The target was the TnsA endonuclease N-terminal domain-containing protein from Cohnella.

Target sequence: MRKPVRKIRPSRGMHYRSKIPRSKNLKIVHTESLLERDFVRLSNYDRTVKAIYFQCVSLKYNFKGKSHKYFPDFLLLLHNGKYLLVEVKLKKFKDTDENKAKYKAGEAHCKKEGWTYLVVTEDEIRPGFLQSNLKLLLRAKVHKETPIITEYILAAMSLFHEIQIKDLMDKCNIVTPSLFMINLYKLIYSGRIFTDLIGSRLTIDSILSIRNDQDVS

Starting minibinder sequence: MTELELIRIALMRHFKKNPDLSEEEIIEVMEEVFGEAKEVHGENDKKFNRALEKLFKEVLKEVRRERRRRR

Here is the predicted structure of the unmutated complex.
């Protein structure tokens, strides 16, 4: 089992795909790399995910009479102890004959290991405004967390079932708007304050609550 | 609820969650809050600043009382 890694290392996956002439596949490889980056961003945000392993499982599959090696893009360890073997794929190429052969190998391996095999596309990785909102929240990461300020925000938040960001900011008037927003973004990213990151862009009009209703569905 | 009541709640919750903070560290947290409040309200809001200083003294007194109850 490999160490938890939050970095993407493009060279290993690219080696196996480089058997195809570069000019024919370069745009497709680049686009899938961006989708994989977005999957890592989503997985880092996902509080059920304990660890992300990059291309740590080698599988064989047969296609057009030849044996090939296949490294599924990710292996996720969940906090509940389960493993997910994940292939990231552009939706329009999900069901090609070669990819179906890869999926068959992945599913067989996961059945043997007691893991779950998943193929994920843009639909799961890029719903609505999720990726743009996550990028915005991550801008607060470069700033040091101020625990007393997060407690202050949480104390104010506890007065309300729901409240817009702008109105919570007015309630938290001991701190500047800049310091308020930095610490609020950290609370949203950690899941201590909930807001809909999919349905709309995160703005001062966004509605906050303490409840995490995402687990209900 | 007043902004001072929110600050009191936040301070008491923070110190309850961090029972190993030294008294020096507790004072540093309260001074950080005071510095932020001065930036927003300015030094000319003497009524607010005096109320905040009084609140800090009350919080410190309560934390000392709670720590004595724990042995």
């Amino acid at each position: 089992m490999r160490k938890p890694v939050r970095k993407i290392r493009p060279s290993r996956g690219m080696h196996y795909r480089s058997k195809i002439p570069r000019s024919k596949n370069l745009k497709i490889v680049h686009t899938e790399s961006l989708l994989e980056r977005d999957f890592v961003r989503l997985s880092n945000y996902d509080r059920t995910v304990k660890a992300i392993y990059f291309q740590c499982v080698s599988l064989k599959y047969n296609f057009k009479g030849k044996s090939h090696k296949y490294f599924p893009d990710f292996l996720l360890l969940l906090h509940n102890g389960k493993y997910l073997l994940v292939e990231v794929k552009l939706k329009k190429f999900k069901d090609t004959d070669e990819n179906k052969a890869k999926y068959k190998a992945g599913e067989a391996h996961c059945k043997k290991e007691g893991w779950t095999y998943l193929v994920v596309t843009e639909d799961e990785i890029r719903p609505g405004f999720l990726q743009s909102n996550l990028k915005l929240l991550l801008r607060a990461k470069v700033h040091k967390e101020t625990p007393i300020i997060t407690e202050y925000i949480l104390a104010a938040m506890s007065l309300f079932h729901e409240i817009q960001i702008k109105d919570l900011m007015d309630k938290c008037n001991i701190v500047t708007p800049s310091l308020f927003m930095i610490n609020l973004y950290k609370l949203i990213y950690s899941g201590r304050i909930f807001t809909d990151l999919i349905g709309s862009r995160l703005t001062i009009d966004s509605i906050l609550s303490i409840r995490n209703d995402q687990d209900v569905s | 609820m007043t902004e001072l009541e929110l600050i009191r709640i936040a301070l008491m919750r923070h110190f309850k969650k961090n029972p190993d903070l030294s008294e020096e560290e507790i004072i540093e947290v309260m001074e950080e809050v005071f510095g932020e409040a001065k930036e927003v309200h300015g030094e000319n809001d003497k009524k607010f600043n005096r109320a905040l200083e009084k609140l800090f003294k009350e919080v410190l007194k309560e934390v000392r009382r709670e720590r004595r109850r724990r042995r």

Every complex described here was modelled, and every binding outcome is a prediction drawn from those models rather than a measurement.

## Variant 1: L11Y

Predicted binding by the L11Y variant trailed that of the starting design, which remained the running best. Leu11, on the binder's first helix, lay against target Ile148, and the larger tyrosine kept the same partner. Elsewhere, new contacts appeared with target Lys171 and Asn173, while binder Lys17 stopped packing against target Glu151. These scattered changes did not clearly account for the decline.

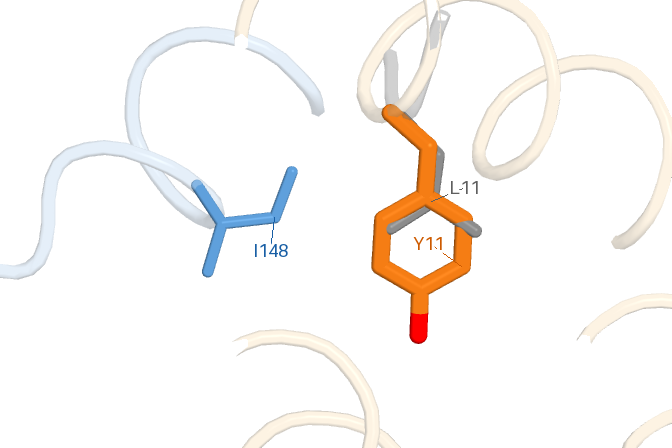
L11Y beside target Ile148, with the old side chain in gray, the new one in orange and the target in blue. Each close-up shows one of several predicted models, with close polar atoms joined by dashes; the text follows the consensus of the predictions, so the two can differ.

## Variant 2: R13M

Upon R13M, the complex was predicted to form less readily, and the edit was dropped. Binder Arg13, on the first helix, only grazed target Glu151, Leu154, Ala155 and Ser158, and methionine kept just a faint contact with Glu151. At the rim of an interface a side chain usually stays partly in water, so the edit may have given up a well-solvated group without burying enough surface in return.

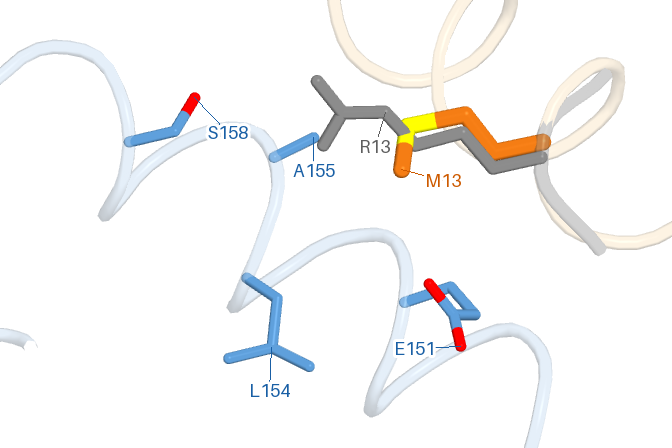
R13M with target Glu151, Leu154, Ala155 and Ser158.

## Variant 3: L6Q

In the L6Q variant, the modelled interaction was greatly weakened, so leucine stayed. Leu6 had reached from the binder's first helix into a largely nonpolar patch formed by target Tyr152, Ala155, Ala156 and Leu159. With glutamine, the binder could not be placed reliably on the target. The likely cause was the cost of burying an amide among side chains that offer few hydrogen-bonding partners to replace water.

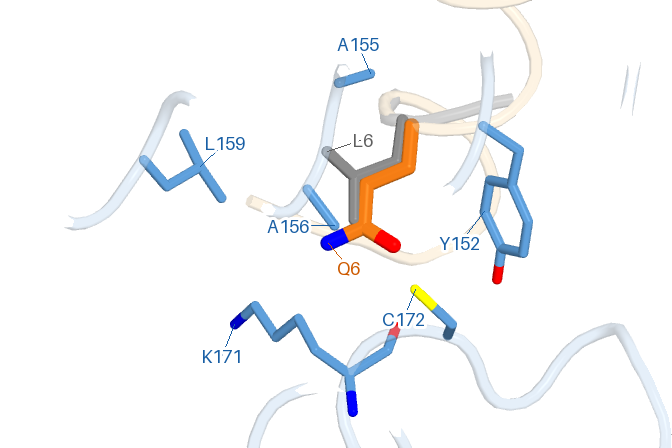
L6Q laid onto the earlier design's pose, with target residues including Tyr152, Ala155, Ala156 and Leu159.

## Variant 4: E3Q

The predicted affinity conferred by E3Q exceeded that of the starting design, making this the new running best. Glu3, near the beginning of the binder's first helix, had rested against target Asn173 and hydrogen-bonded to it. Gln3 still touched Asn173, but made its hydrogen bonds to target Tyr152 and the backbone of target Lys171.

Glutamine is almost the same shape as glutamate, but it is neutral and can donate a hydrogen bond to a backbone carbonyl, which a carboxylate cannot. Either the new bonds or the removal of the charge could have helped, and this variant alone did not distinguish them.

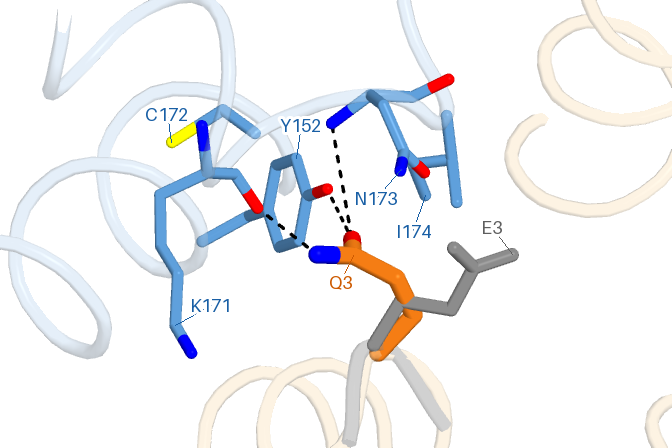
E3Q with target Tyr152 and the loop from Lys171 to Ile174.

## Variant 5: Q3S

Computed binding by the Q3S variant resembled that of the running best, and Gln3 was retained. Serine reproduced the hydrogen bonds to target Tyr152 and the Lys171 backbone, and it hydrogen-bonded to target Asn173 where glutamine had packed against it. Binder Ile9 meanwhile lost its contact with target Ala155. A small neutral hydroxyl apparently served this site about as well as the longer amide.

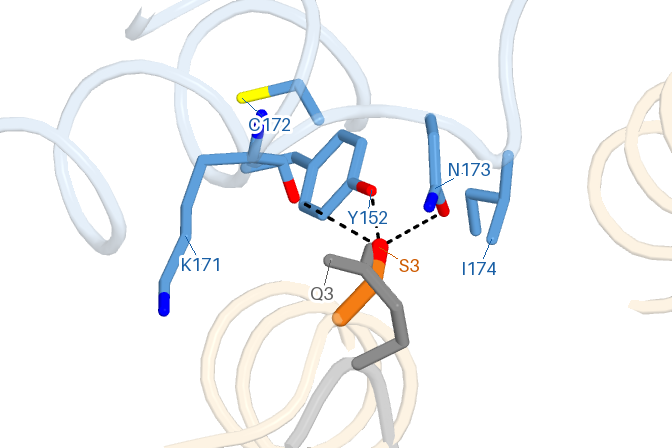
Q3S among target Tyr152, Lys171, Cys172, Asn173 and Ile174.

## Variant 6: Q3W/V40L

With Q3W/V40L, the complex was expected to form far less readily, and neither edit was kept. In the running best, Gln3 made its hydrogen bonds while Val40, on the binder's second helix, sat against target loop residues Ile174, Val175 and Thr176. The variant gave no trustworthy bound arrangement from which to read new contacts. An indole may have been too bulky at position 3, or leucine may have fitted the loop poorly, but the two effects could not be separated.

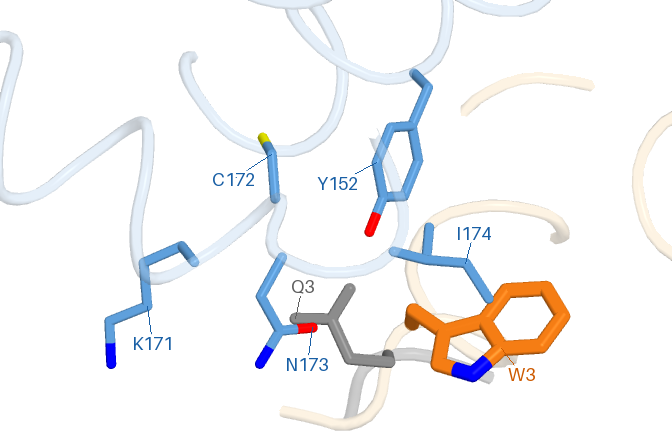
The Q3W edit with target Tyr152 and Lys171 through Ile174.

## Variant 7: A37M

In the A37M variant, the predicted interaction was weakened, and alanine was kept. In the model of the running best, Ala37 on the second helix came close enough to target Ile174 for a hydrogen bond between their backbones. Methionine packed against Ile174 but lacked that bond, and binder Gln3 lost its packing with target Asn173. The longer side chain plausibly hindered the binder's close approach to this loop.

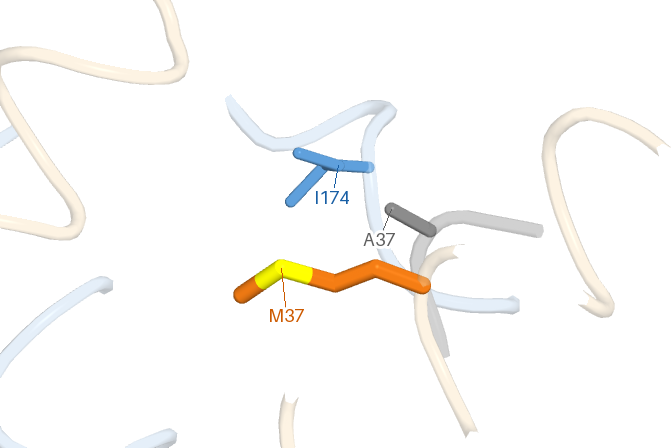
A37M next to target Ile174.

## Variant 8: Q3K

The computed affinity with Q3K roughly equalled that of the running best, which kept Gln3. Lysine made neither of glutamine's hydrogen bonds to target Tyr152 and Lys171, and it merely brushed target Asn173. Those bonds therefore looked dispensable. Since glutamine, serine and lysine all performed alike, the simplest reading was that the earlier gain had come mainly from removing the negative charge of binder Glu3.

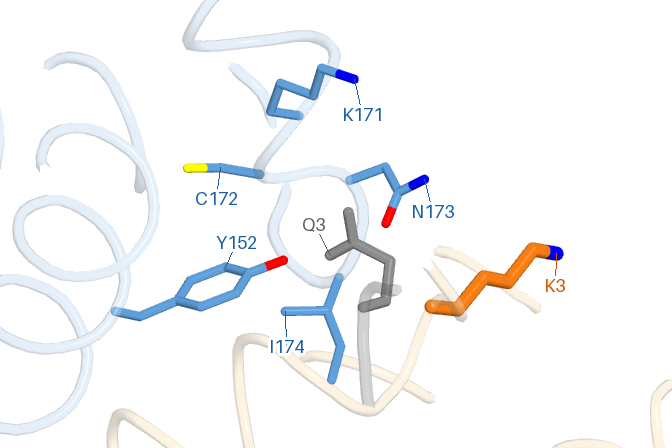
Q3K with target Tyr152, Lys171, Cys172, Asn173 and Ile174.

## Variant 9: Q3Y/A10H

Predicted binding by the Q3Y/A10H variant fell far behind that of the running best, and the pair was discarded. Binder Ala10 had tucked its methyl group against target Glu151 and Tyr152, two helical turns along from where binder Gln3 bonded to that same tyrosine. With rings at both positions, the modelling found no convincing placement for the binder. Crowding around target Tyr152 was a reasonable suspicion, although either edit could have been responsible.

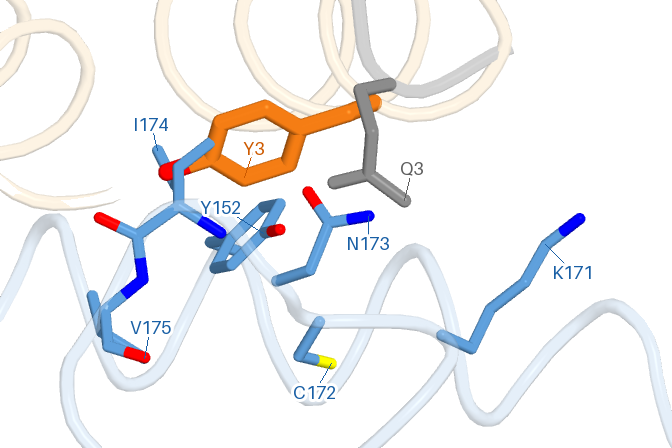
The Q3Y edit, laid onto the earlier design's pose, with target Tyr152 and Lys171 through Val175.

## Variant 10: R13F

Upon R13F, the complex was predicted to form much less readily, so arginine stayed. Phenylalanine packed against target Glu151, replacing the loose contacts that binder Arg13 had made along the target helix. Closer contact need not be favorable, however. A phenyl ring is a poor companion for a carboxylate and may screen it from water. Together with R13M, this suggested that hydrophobic side chains did not suit this edge of the site.

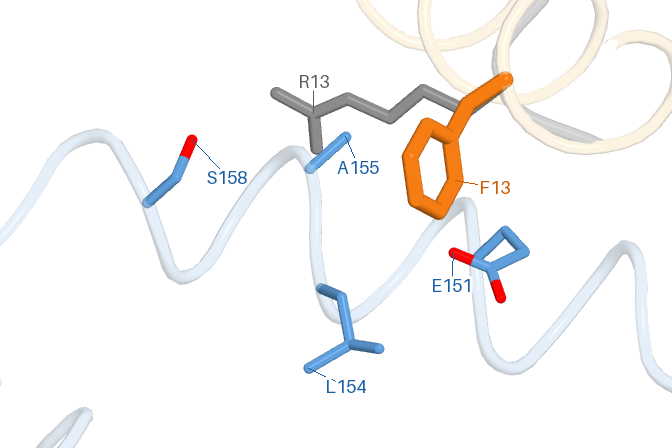
R13F alongside target Glu151, Leu154, Ala155 and Ser158.

## Variant 11: E36Y/F56A

In the E36Y/F56A variant, the modelled interaction was strengthened, and both edits joined E3Q in the running best. Glu36, on the binder's second helix, had packed only against target Leu179. Tyrosine kept that contact and extended to target Thr146 and Ile149, while binder Gln3 picked up a contact with target Ile174. Position 56, on the binder's third helix, had no consistent contact with the target as either phenylalanine or alanine.

An aromatic ring should suit a leucine and isoleucine surface better than a carboxylate does, making E36Y the easier edit to rationalize. Neither was tested alone, though, and F56A could have contributed through the binder's own fold.

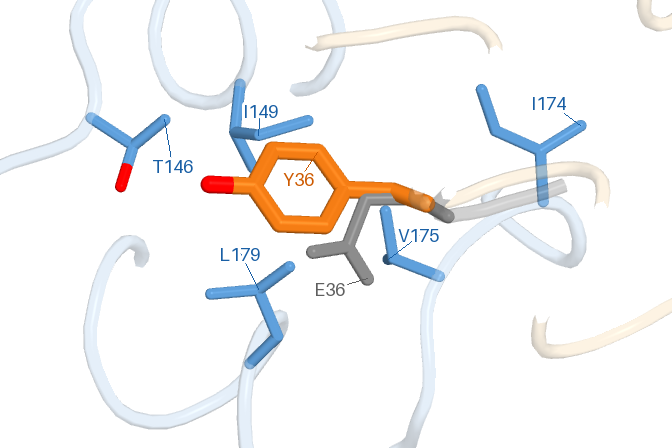
The E36Y edit with target Thr146, Ile149, Ile174, Val175 and Leu179.

## Variant 12: L11Y on a new background

This time, the predicted affinity conferred by L11Y exceeded that of the running best, and the edit was carried forward. As before, both leucine and tyrosine lay against target Ile148. The differences appeared on the binder's second helix, where Glu39 gained a contact with target Thr176 and Tyr36 lost its contact with target Thr146.

The same edit had been unfavorable in the starting design, so its value depended on the background, now E3Q/E36Y/F56A. Those edits may have seated the helices in a way that accommodated the ring, but the contacts did not establish a mechanism.

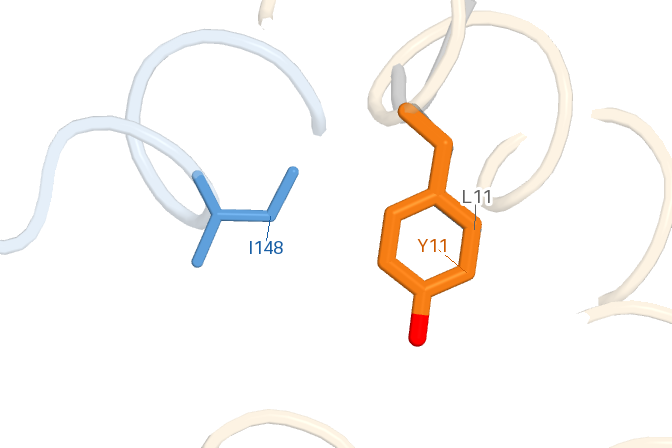
L11Y against target Ile148.

## Variant 13: H41I

Modelled binding by the H41I variant was much like that of the running best, and histidine was retained. His41, on the binder's second helix, skimmed target Asn173 and Ile174, and isoleucine skimmed only Ile174. Binder Leu6 also gained a contact with target Lys171. Position 41 seemed too peripheral for the added hydrophobicity to pay off.

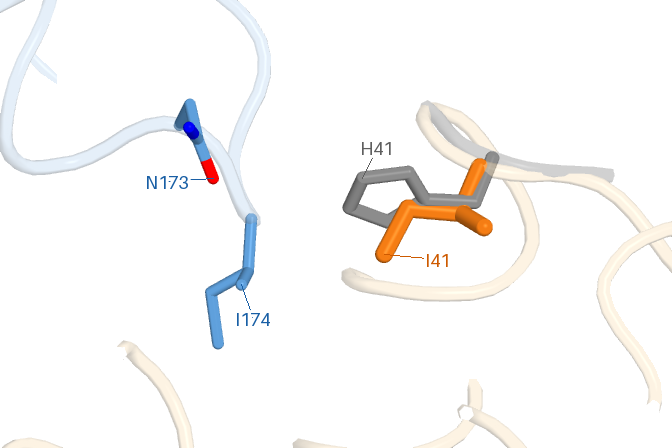
H41I near target Asn173 and Ile174.

## Variant 14: F34Y

Upon F34Y, the complex was expected to form about as readily, and the edit was not adopted. Neither phenylalanine nor tyrosine at this position on the binder's second helix made lasting contact with the target. The result was consistent with a conservative change away from the binding surface.

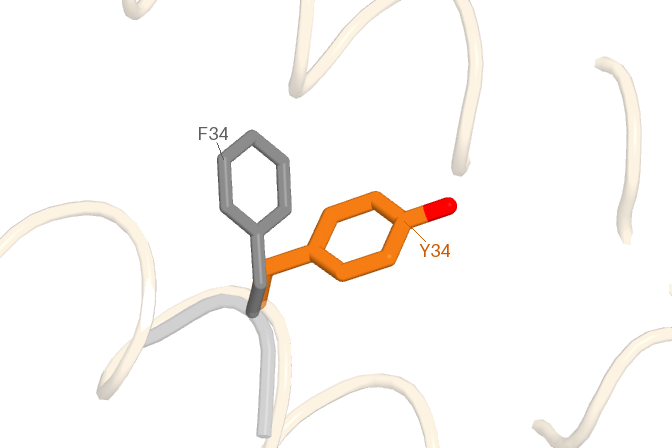
F34Y, with no target residue near enough to be drawn.

## Variant 15: L6F/A10V

In the L6F/A10V variant, the predicted interaction was severely weakened, and the running best stood. Binder Phe6 kept leucine's partners, target Tyr152, Ala155 and Ala156, whereas binder Val10 kept target Tyr152 but lost Glu151. Nearby, binder Met1, Ile7 and Ile9 came away from target Leu159, Tyr152 and Ala155, respectively.

Binder Gln3 gained a hydrogen bond to target Asn173, and binder Tyr36 reached target Thr146 and Val175, but these evidently did not compensate. The pattern suggested that extra bulk, even hydrophobic bulk, disturbed the seating of the first helix. Each edit's share remained unknown.

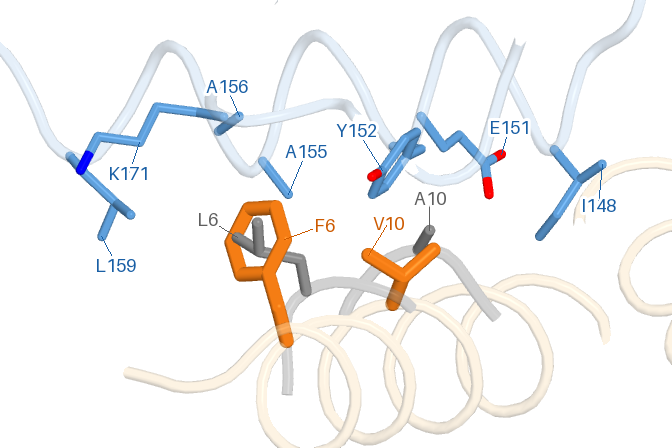
L6F/A10V with target residues including Glu151, Tyr152, Ala155, Ala156 and Leu159.

## Variant 16: R13Q

The computed affinity with R13Q was about equal to that of the running best, so Arg13 remained. Glutamine settled against target Glu151, which arginine had touched only lightly. A positive charge thus appeared unnecessary here. Glutamine's tolerance, set against the losses with methionine and phenylalanine, pointed to polarity as the useful property, although those two had been tested on earlier backgrounds.

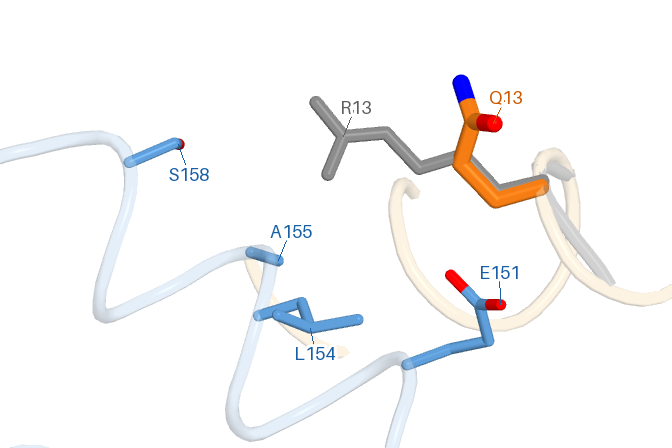
R13Q with target Glu151, Leu154, Ala155 and Ser158.

## Variant 17: A10Y

Predicted binding by the A10Y variant trailed that of the running best by a wide margin, and alanine was kept. Tyrosine retained the contacts with target Glu151 and Tyr152 and added target Ile148. Binder Ile9, Arg13 and Glu32 also gained packing, against target Leu159, Ala155 and Ile148, respectively. However, binder Gln3 lost its hydrogen bonds to target Tyr152 and Lys171, and binder Leu6 lost target Ala155.

The new contacts probably reflected a helix shifting to make room for the ring. This single edit showed that enlarging Ala10 could be enough for a large predicted loss, in keeping with both paired variants that had altered it.

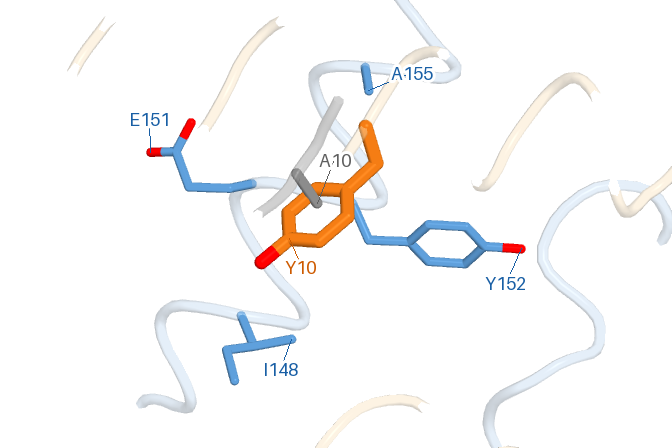
A10Y among target Ile148, Glu151, Tyr152 and Ala155.

## The final design

The best design overall was variant 12, carrying E3Q/L11Y/E36Y/F56A. Its predicted binding was far better than that of the starting design, and its interface was modelled with confidence.

Final sequence: MTQLELIRIAYMRHFKKNPDLSEEEIIEVMEEVFGYAKEVHGENDKKFNRALEKLAKEVLKEVRRERRRRR

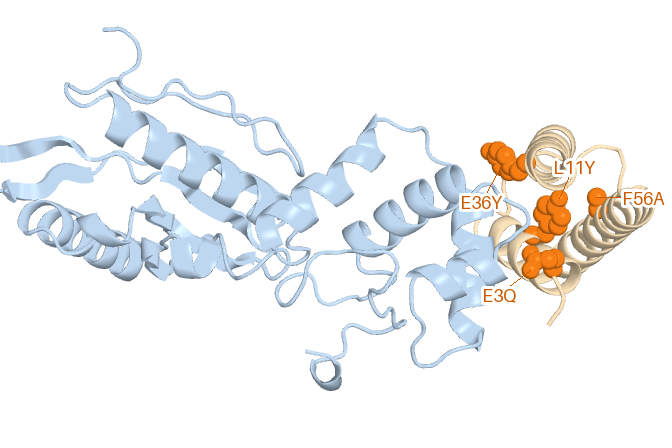
The whole final complex, with the target in pale blue, the binder in pale orange and the side chains that differ from the start as orange spheres.

## What this target wants from a binder

The predictions favored a closely fitted, largely nonpolar first helix lying along the target from Pro147 to Leu159. At its center, binder position 6 suited leucine, against target Tyr152, Ala155 and Ala156, and position 10 suited a side chain as small as alanine. Binder Ile7 and Ile9 flanked them, while binder Tyr11, His14, Val29 and Val33 gathered around target Ile148. Tyrosine at position 11 was favored only once the other edits were present.

On the binder's second helix, the preferred design kept Ala37 small and set Val40 against the target loop from Ile174 to Thr176. It placed Tyr36 on target Ile149 and Leu179, a change assessed only together with F56A. At the edges, the predictions favored polar side chains: glutamine, serine or lysine at binder position 3, and arginine or glutamine at 13. Binder Lys17 retained a salt bridge to target Glu151, though it was never varied.

The models argued against glutamate at binder position 3, a polar amide at 6, hydrophobic residues at 13 and added bulk at 10 or 37. Aromatic rings at 3 or 6 and leucine at 40 were also suspect, but they appeared only in paired edits.